A binder for this site on archaeal ribonuclease P protein component 2 has to cover nonpolar side chains on helices and strands while accommodating the charged residues around them. Burying a hydrocarbon surface usually pays, whereas stripping water from a polar group costs energy unless that group finds a new partner.

The target sequence is: MKITKSKKATIPAAHRDKKRYVLFEVLNADLGEKDFYFGFWIELLSFFGSKGLAEINPKIVLYKNNKAIVKCKRGKEVELIAGTAFIEKIRNKKVIINPLLTSGTIKTIKEFAGFDTTKRVENEEKLVKETKSVNKK

The starting nanobody is: QVKLQESGGGLVQPGGSLRLSCASSVPFNKLIFIGWYRQAPGKQRELVAGIINPRLTRYADSVKGRFTISRDDAKNTVFLQMNSLTTEDTAVYYCNAKRRRRSYVHSYWGQGTQVTVSS

In silico complex, binder last:
Amino acid sequence: MKITKSKKATIPAAHRDKKRYVLFEVLNADLGEKDFYFGFWIELLSFFGSKGLAEINPKIVLYKNNKAIVKCKRGKEVELIAGTAFIEKIRNKKVIINPLLTSGTIKTIKEFAGFDTTKRVENEEKLVKETKSVNKK
Amino acid sequence: QVKLQESGGGLVQPGGSLRLSCASSVPFNKLIFIGWYRQAPGKQRELVAGIINPRLTRYADSVKGRFTISRDDAKNTVFLQMNSLTTEDTAVYYCNAKRRRRSYVHSYWGQGTQVTVSS
């Protein structure tokens, strides 16, 4: 009986397969956490509407040092990134919301962003160099 | 790699018009975003207008009603029609494209084209 499927083993993998994380950086202004949370949500709601927002289901997981980790439904990270490209202001401050990385795990994002600082400085420098070489301008 | 080539900038009097072009080395269905930013002397780069997917466009508040973004899919070219220009529109205008490859999101910029609005 498959039923097996048993319940016992299914939950962690299914949960991980249903979400993705996107790292953004906020350029052009220093925003406090409350301003980012409020303004980012309002801008996304304005852009996507209630139905579109529910389909993407974005949640701000962490905001620190002008970097934001945003969770969304798997497969919707491109839509999330596209919508954030049109955000021009948060709380009346002009900003650019620049996407940097997507991942299935928040650990990878935190390591890249430097929220776990001891061993990640070296890795962050490598990734920045790769990003700069791609974006030569 | 996405290569972007802008053209169409120049000197124009206040009230005048210009049309900028940006040719992309890849078709637009390979991009998350294609659009225009600008940077005036001493200021930070700011969004002017952009397109997501063939039909969704957005404009900065300062240019709504005066600027129109459009594209020619067959030529992989995006345009910015700029009407009723004022001296506040003087800037280098940059074409920007965003593309996701694997985990990374890459931004590609053109070299910029100067727009100067002056009597």
């Amino acid at each position: 009986m498959k039923i097996t499927k048993s319940k016992k083993a299914t939950i962690p993998a299914a949960h991980r397969d249903k979400k993705r994380y996107v790292l953004f950086e906020v350029l052009n202004a220093d925003l406090g956490e409350k301003d980012f949370y409020f303004g980012f949500w309002i801008e996304l709601l304005s852009f996507f509407g209630s139905k579109g927002l529910a389909e993407i289901n974005p949640k701000i997981v962490l905001y620190k040092n002008n970097k934001a980790i945003v969770k969304c439904k798997r497969g919707k990270e491109v839509e999330l990134i596209a919508g954030t490209a049109f955000i021009e202001k948060i709380r009346n401050k002009k900003v650019i919301i620049n996407p940097l990385l997507t991942s299935g795990t928040i650990k990878t994002i935190k390591e890249f962003a430097g929220f776990d600082t001891t061993k990640r400085v070296e890795n962050e420098e490598k990734l920045v160099k790769e990003t700069k070489s791609v974006n030569k301008k | 790699q996405v290569k972007l080539q802008e053209s169409g900038g120049g000197l124009v009097q206040p009230g005048g018009s210009l049309r900028l072009s940006c040719a992309s080395s890849v078709p637009f269905n390979k991009l998350i975003f294609i659009g225009w930013y600008r940077q005036a002397p001493g200021k930070q780069r700011e969004l002017v207008a952009g397109i997501i997917n063939p039909r969704l466009t957005r404009y900065a508040d300062s240019v709504k009603g005066r600027f129109t973004i459009s594209r020619d899919d067959a030529k992989n070219t995006v345009f910015l029609q700029m009407n009723s220009l004022t001296t506040e529109d003087t800037a280098v205008y940059y074409c920007n494209a965003k593309r996701r490859r694997r985990s990374y999101v890459h931004s590609y910029w053109g070299q910029g084209t100067q727009v100067t609005v002056s009597s």

Residues are numbered sequentially along each chain, not by an antibody scheme. None of these binders has been made or assayed, and all structures and binding effects are computed.

At the outset, the binder's CDR1 and CDR2 lie against the target's helices, CDR3 follows the strand containing target P99 and T102, and the framework reaches target N28, E88, K94 and I96. Each step is compared with the baseline, the best design so far.

The first step, G50→Y in CDR2, is disfavored by the calculation. The glycine only grazes target F86, whereas tyrosine packs against target A82 and F86 and hydrogen-bonds to the A82 backbone. However, the pose shifts: CDR3 gains contacts, while binder F33, Y37 and R45 lose theirs with target F86, I96 and N28. The ring apparently fits at the expense of other parts of the interface.

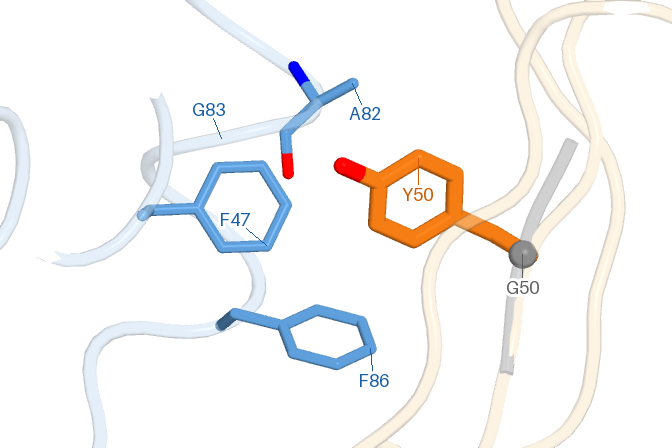
G50→Y near target A82 and F86, with the old binder laid onto the new pose, the old side chain gray, the new one orange and target residues blue. Each close-up shows one of several predicted models, with close polar atoms joined by dashes; the text goes by what most predictions agree on, which may be fewer bonds.

I52→T, also in CDR2, is expected to help and becomes the baseline. Threonine keeps isoleucine's packing against target A82 and F86, and binder R100 gains packing and a hydrogen bond with target T102. A smaller branched side chain may let the binder settle better, though the local contacts do not show why.

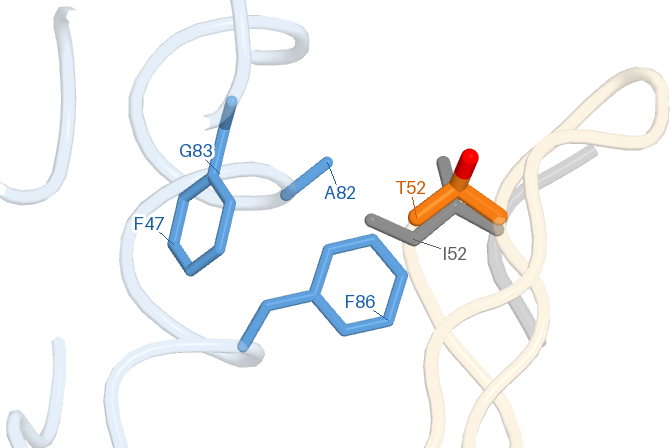
I52→T beside target F47, A82 and F86.

The calculation favors R100→L/S103→D in CDR3, and both edits are carried forward. Leucine gives up arginine's salt bridge to target E77 and hydrogen bond to T102, but still packs on T102. Aspartate retains serine's backbone bonding with T102, adds packing and another hydrogen bond there, and forms a salt bridge with target R20. Trading a positive charge for a negative one near R20 is plausibly useful, but neither edit can be credited alone.

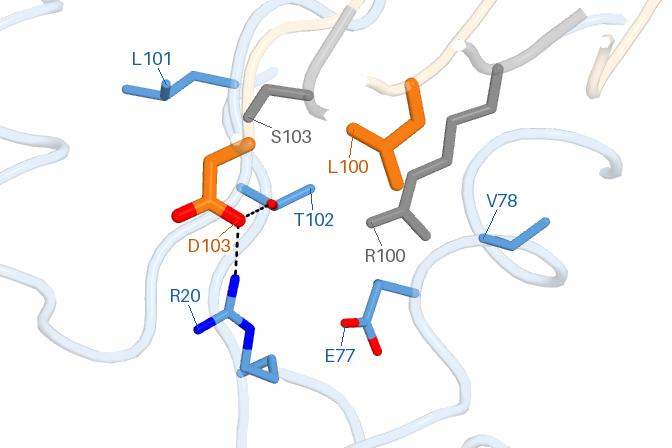
R100→L/S103→D with target R20, E77 and T102.

Y104→R is predicted to be tolerated without benefit, so the baseline stands. The CDR3 tyrosine packs on target L101 and F112. Arginine keeps only L101, and binder D103 loses a backbone hydrogen bond to target T102. The aromatic ring appears dispensable.

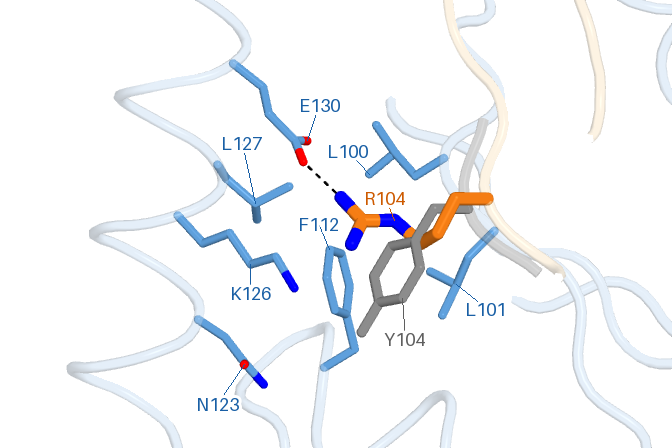
Y104→R near target L101 and F112.

K98→R in CDR3 is expected to hurt badly and is discarded. Lysine packs on target P99, but arginine merely brushes A85, I97 and P99. The charge is unchanged, which suggests that the broad guanidinium group fits poorly among these nonpolar residues.

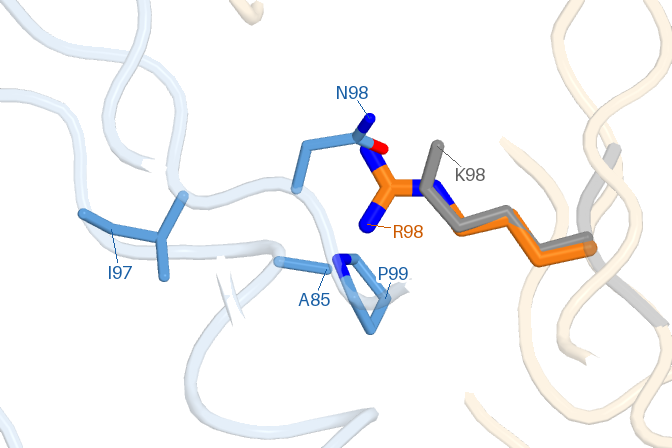
K98→R among target A85, I97 and P99.

L100→V is predicted to be damaging, and leucine stays. Leucine packs against target T102, while valine loses that contact and makes only a glancing one with target I81. One carbon shorter and branched nearer the backbone, valine probably lacks the reach.

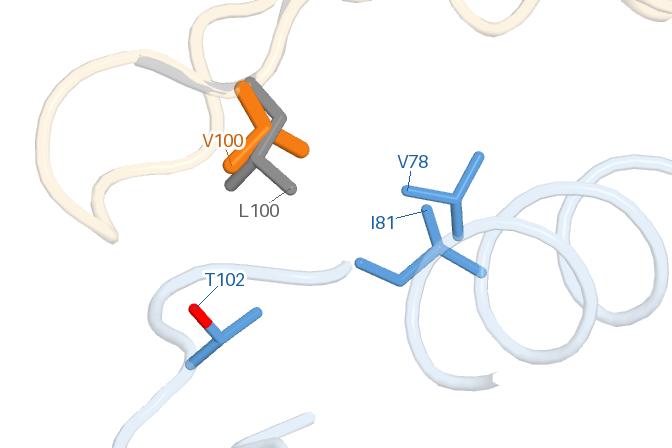
L100→V with target I81 and T102.

The calculation strongly disfavors G50→F/L56→K/Y108→R, and none is kept. In CDR2, phenylalanine packs on target A85 and F86, and lysine packs on target F47, which leucine only skimmed. CDR3 position 108 has no lasting contact with either side chain. Binder F33 again loses target F86, as it did with tyrosine at 50. Crowding is a reasonable suspicion, but the three effects cannot be separated.

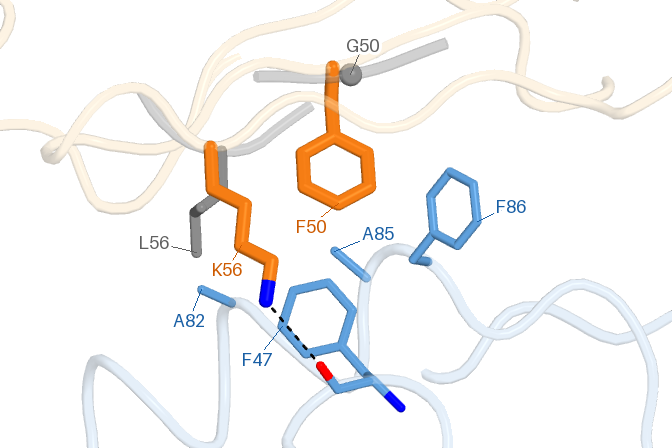
G50→F/L56→K near target F47, A85 and F86.

D103→I makes no appreciable difference in the calculation, and aspartate remains. Isoleucine loses the salt bridge to target R20 and every contact with T102 except the hydrogen bond between the two backbones. That bond may matter more than the side chain, and the salt bridge looks optional.

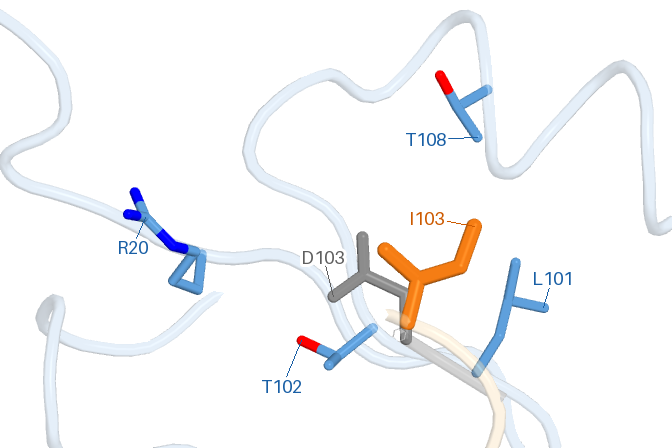
D103→I with target R20 and T102.

L100→F/S107→Y is predicted to be severely damaging and is dropped. In the baseline, binder L100 packs on target T102 and binder S107 has no persistent contact. With both aromatic residues in CDR3, the complex cannot be modelled reliably, so the contacts cannot explain the loss or assign it to either edit.

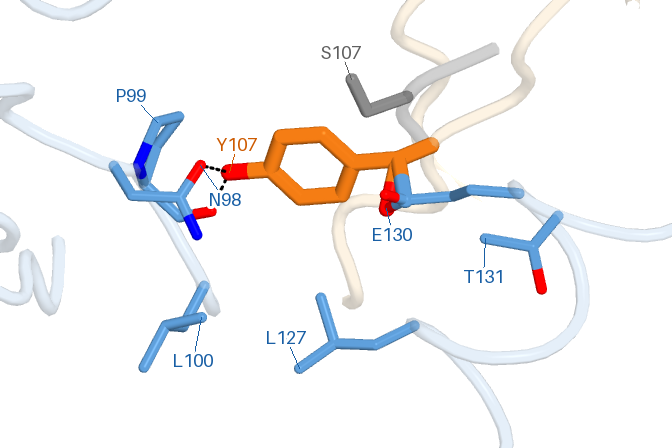
The S107→Y edit with target N98, P99, L100 and E130.

V105→T in CDR3 is expected to hurt, so valine is retained. Valine packs on target P99 and L100 and pairs its backbone with that of L100. Threonine keeps the pairing, packs on target I81 and P99, and adds hydrogen bonds to the target backbone from P99 to L101. Binder D61 meanwhile loses its hydrogen bond to target E88. The new bonds may not repay the cost of burying a hydroxyl where a methyl sat.

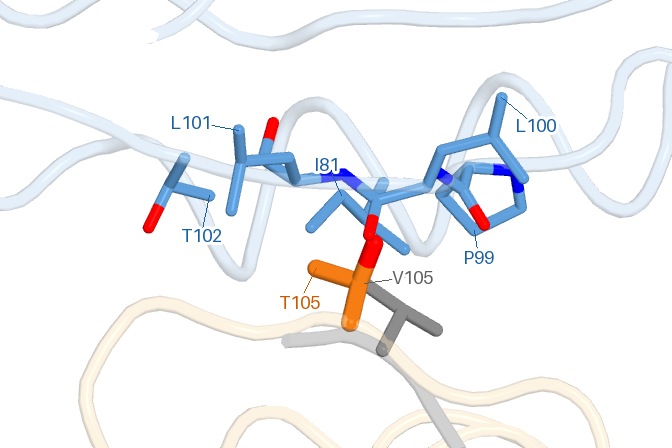
V105→T beside target I81, P99, L100 and L101.

K98→L is predicted to be advantageous and enters the baseline. Leucine packs on target P99 as lysine did, while binder I32 and E46 gain packing on target A82 and K94, respectively. Taken with the arginine result, this suggests that the position suits hydrocarbon packing without a charged tip.

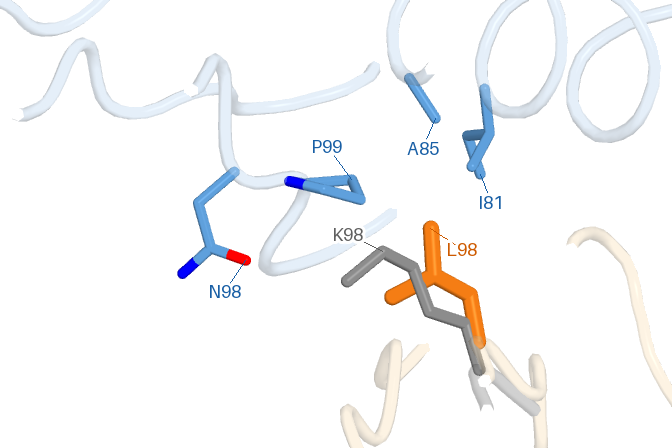
K98→L near target I81, A85 and P99.

L31→F/F33→T/Y104→R is favored by the calculation, and all three edits are kept. In CDR1, position 31 has no stable contact before or after, while threonine at 33 retains target F86 and exchanges A85 for A82. Arginine at 104 holds target F112 but not L101. Elsewhere, binder T52 gains target F47 and binder A60 gains target E88, while binder E46, R58 and D103 each lose a contact. Since Y104→R was neutral alone on an earlier baseline, the CDR1 pair is the likelier source of the gain, though this is not isolated.

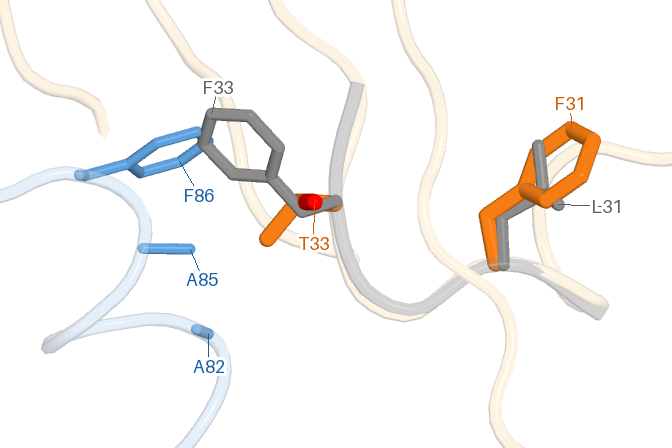
L31→F/F33→T with target A82, A85 and F86.

D103→L/R104→W is predicted to be neutral, leaving the baseline in place. Leucine loses the salt bridge to target R20 but keeps backbone bonding and packing with T102. Tryptophan extends beyond arginine's contact with target F112 to L101, K126 and E130. The changes may offset each other, although both positions have already tolerated very different side chains.

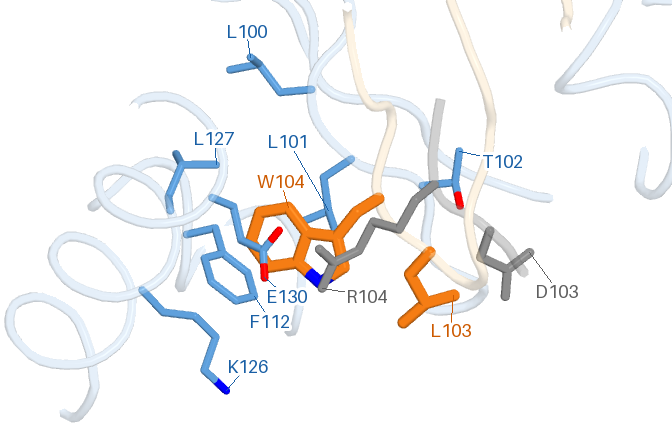
D103→L/R104→W with target L101, T102, F112, K126 and E130.

G50→M is expected to hurt greatly and is not adopted. Methionine packs on target F86, which glycine hardly reaches, but binder T33 loses F86, and framework Y37 and Q44 lose target I96 and N28. Even a flexible side chain seems to disturb the surrounding fit.

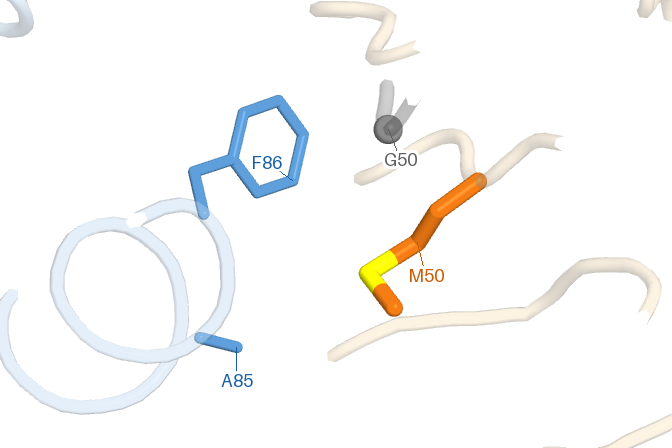
G50→M beside target A85 and F86.

G50→S is strongly disfavored by the calculation, and glycine stays. Serine also packs on target F86, while binder T52 and A60 lose target F47 and E88. Because so small a residue fares poorly, bulk alone is an insufficient explanation. Any side chain here may keep the binder from seating properly around F86.

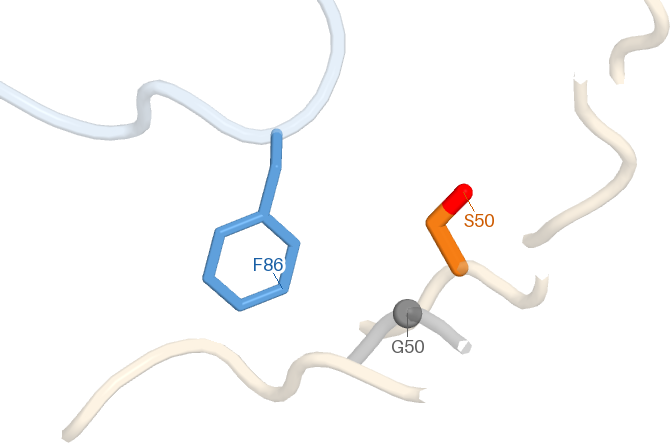
G50→S beside target F86.

The best design overall carries L31→F/F33→T/I52→T/K98→L/R100→L/S103→D/Y104→R. It is strongly favored over the start by the calculation, and its interface is predicted with confidence.

Its sequence is: QVKLQESGGGLVQPGGSLRLSCASSVPFNKFITIGWYRQAPGKQRELVAGITNPRLTRYADSVKGRFTISRDDAKNTVFLQMNSLTTEDTAVYYCNALRLRRDRVHSYWGQGTQVTVSS

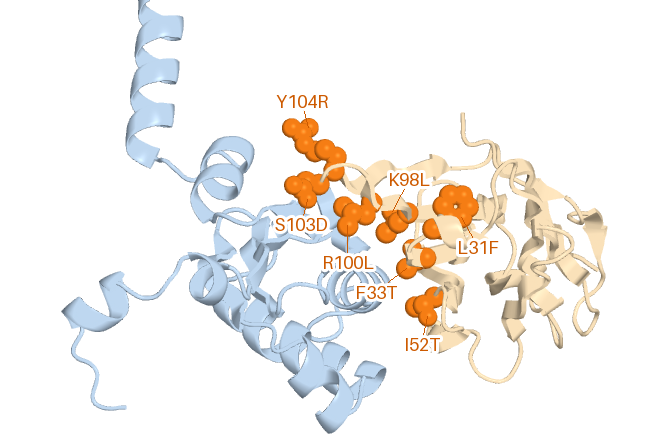
The whole final complex, with the target pale blue, the binder pale orange and side chains that differ from the start as orange spheres.

On the target's helices, the predictions favor close, modestly sized packing. Binder I32 covers target V78, I81 and A82, while binder T33, L47, T52 and R58 surround target F86, with glycine at binder position 50. Along the target strand, they favor nonpolar binder side chains: leucine at 98 against P99, leucine at 100 against T102, and valine at 105 against P99 and target L100. Backbone hydrogen bonds from binder 103 and 105 secure this stretch, and the side chains at 103 and 104 can vary.

The modelled interface also includes binder Y37 and R45 on target I96, and salt bridges from binder E46, R58 and D61 to target K94, E43 and K89, none of them probed directly. The predictions argue against a side chain at binder 50, arginine at 98, valine at 100, threonine at 105, and paired aromatics at 100 and 107. They favor preserving the fit of the whole interface over adding contacts at any one residue.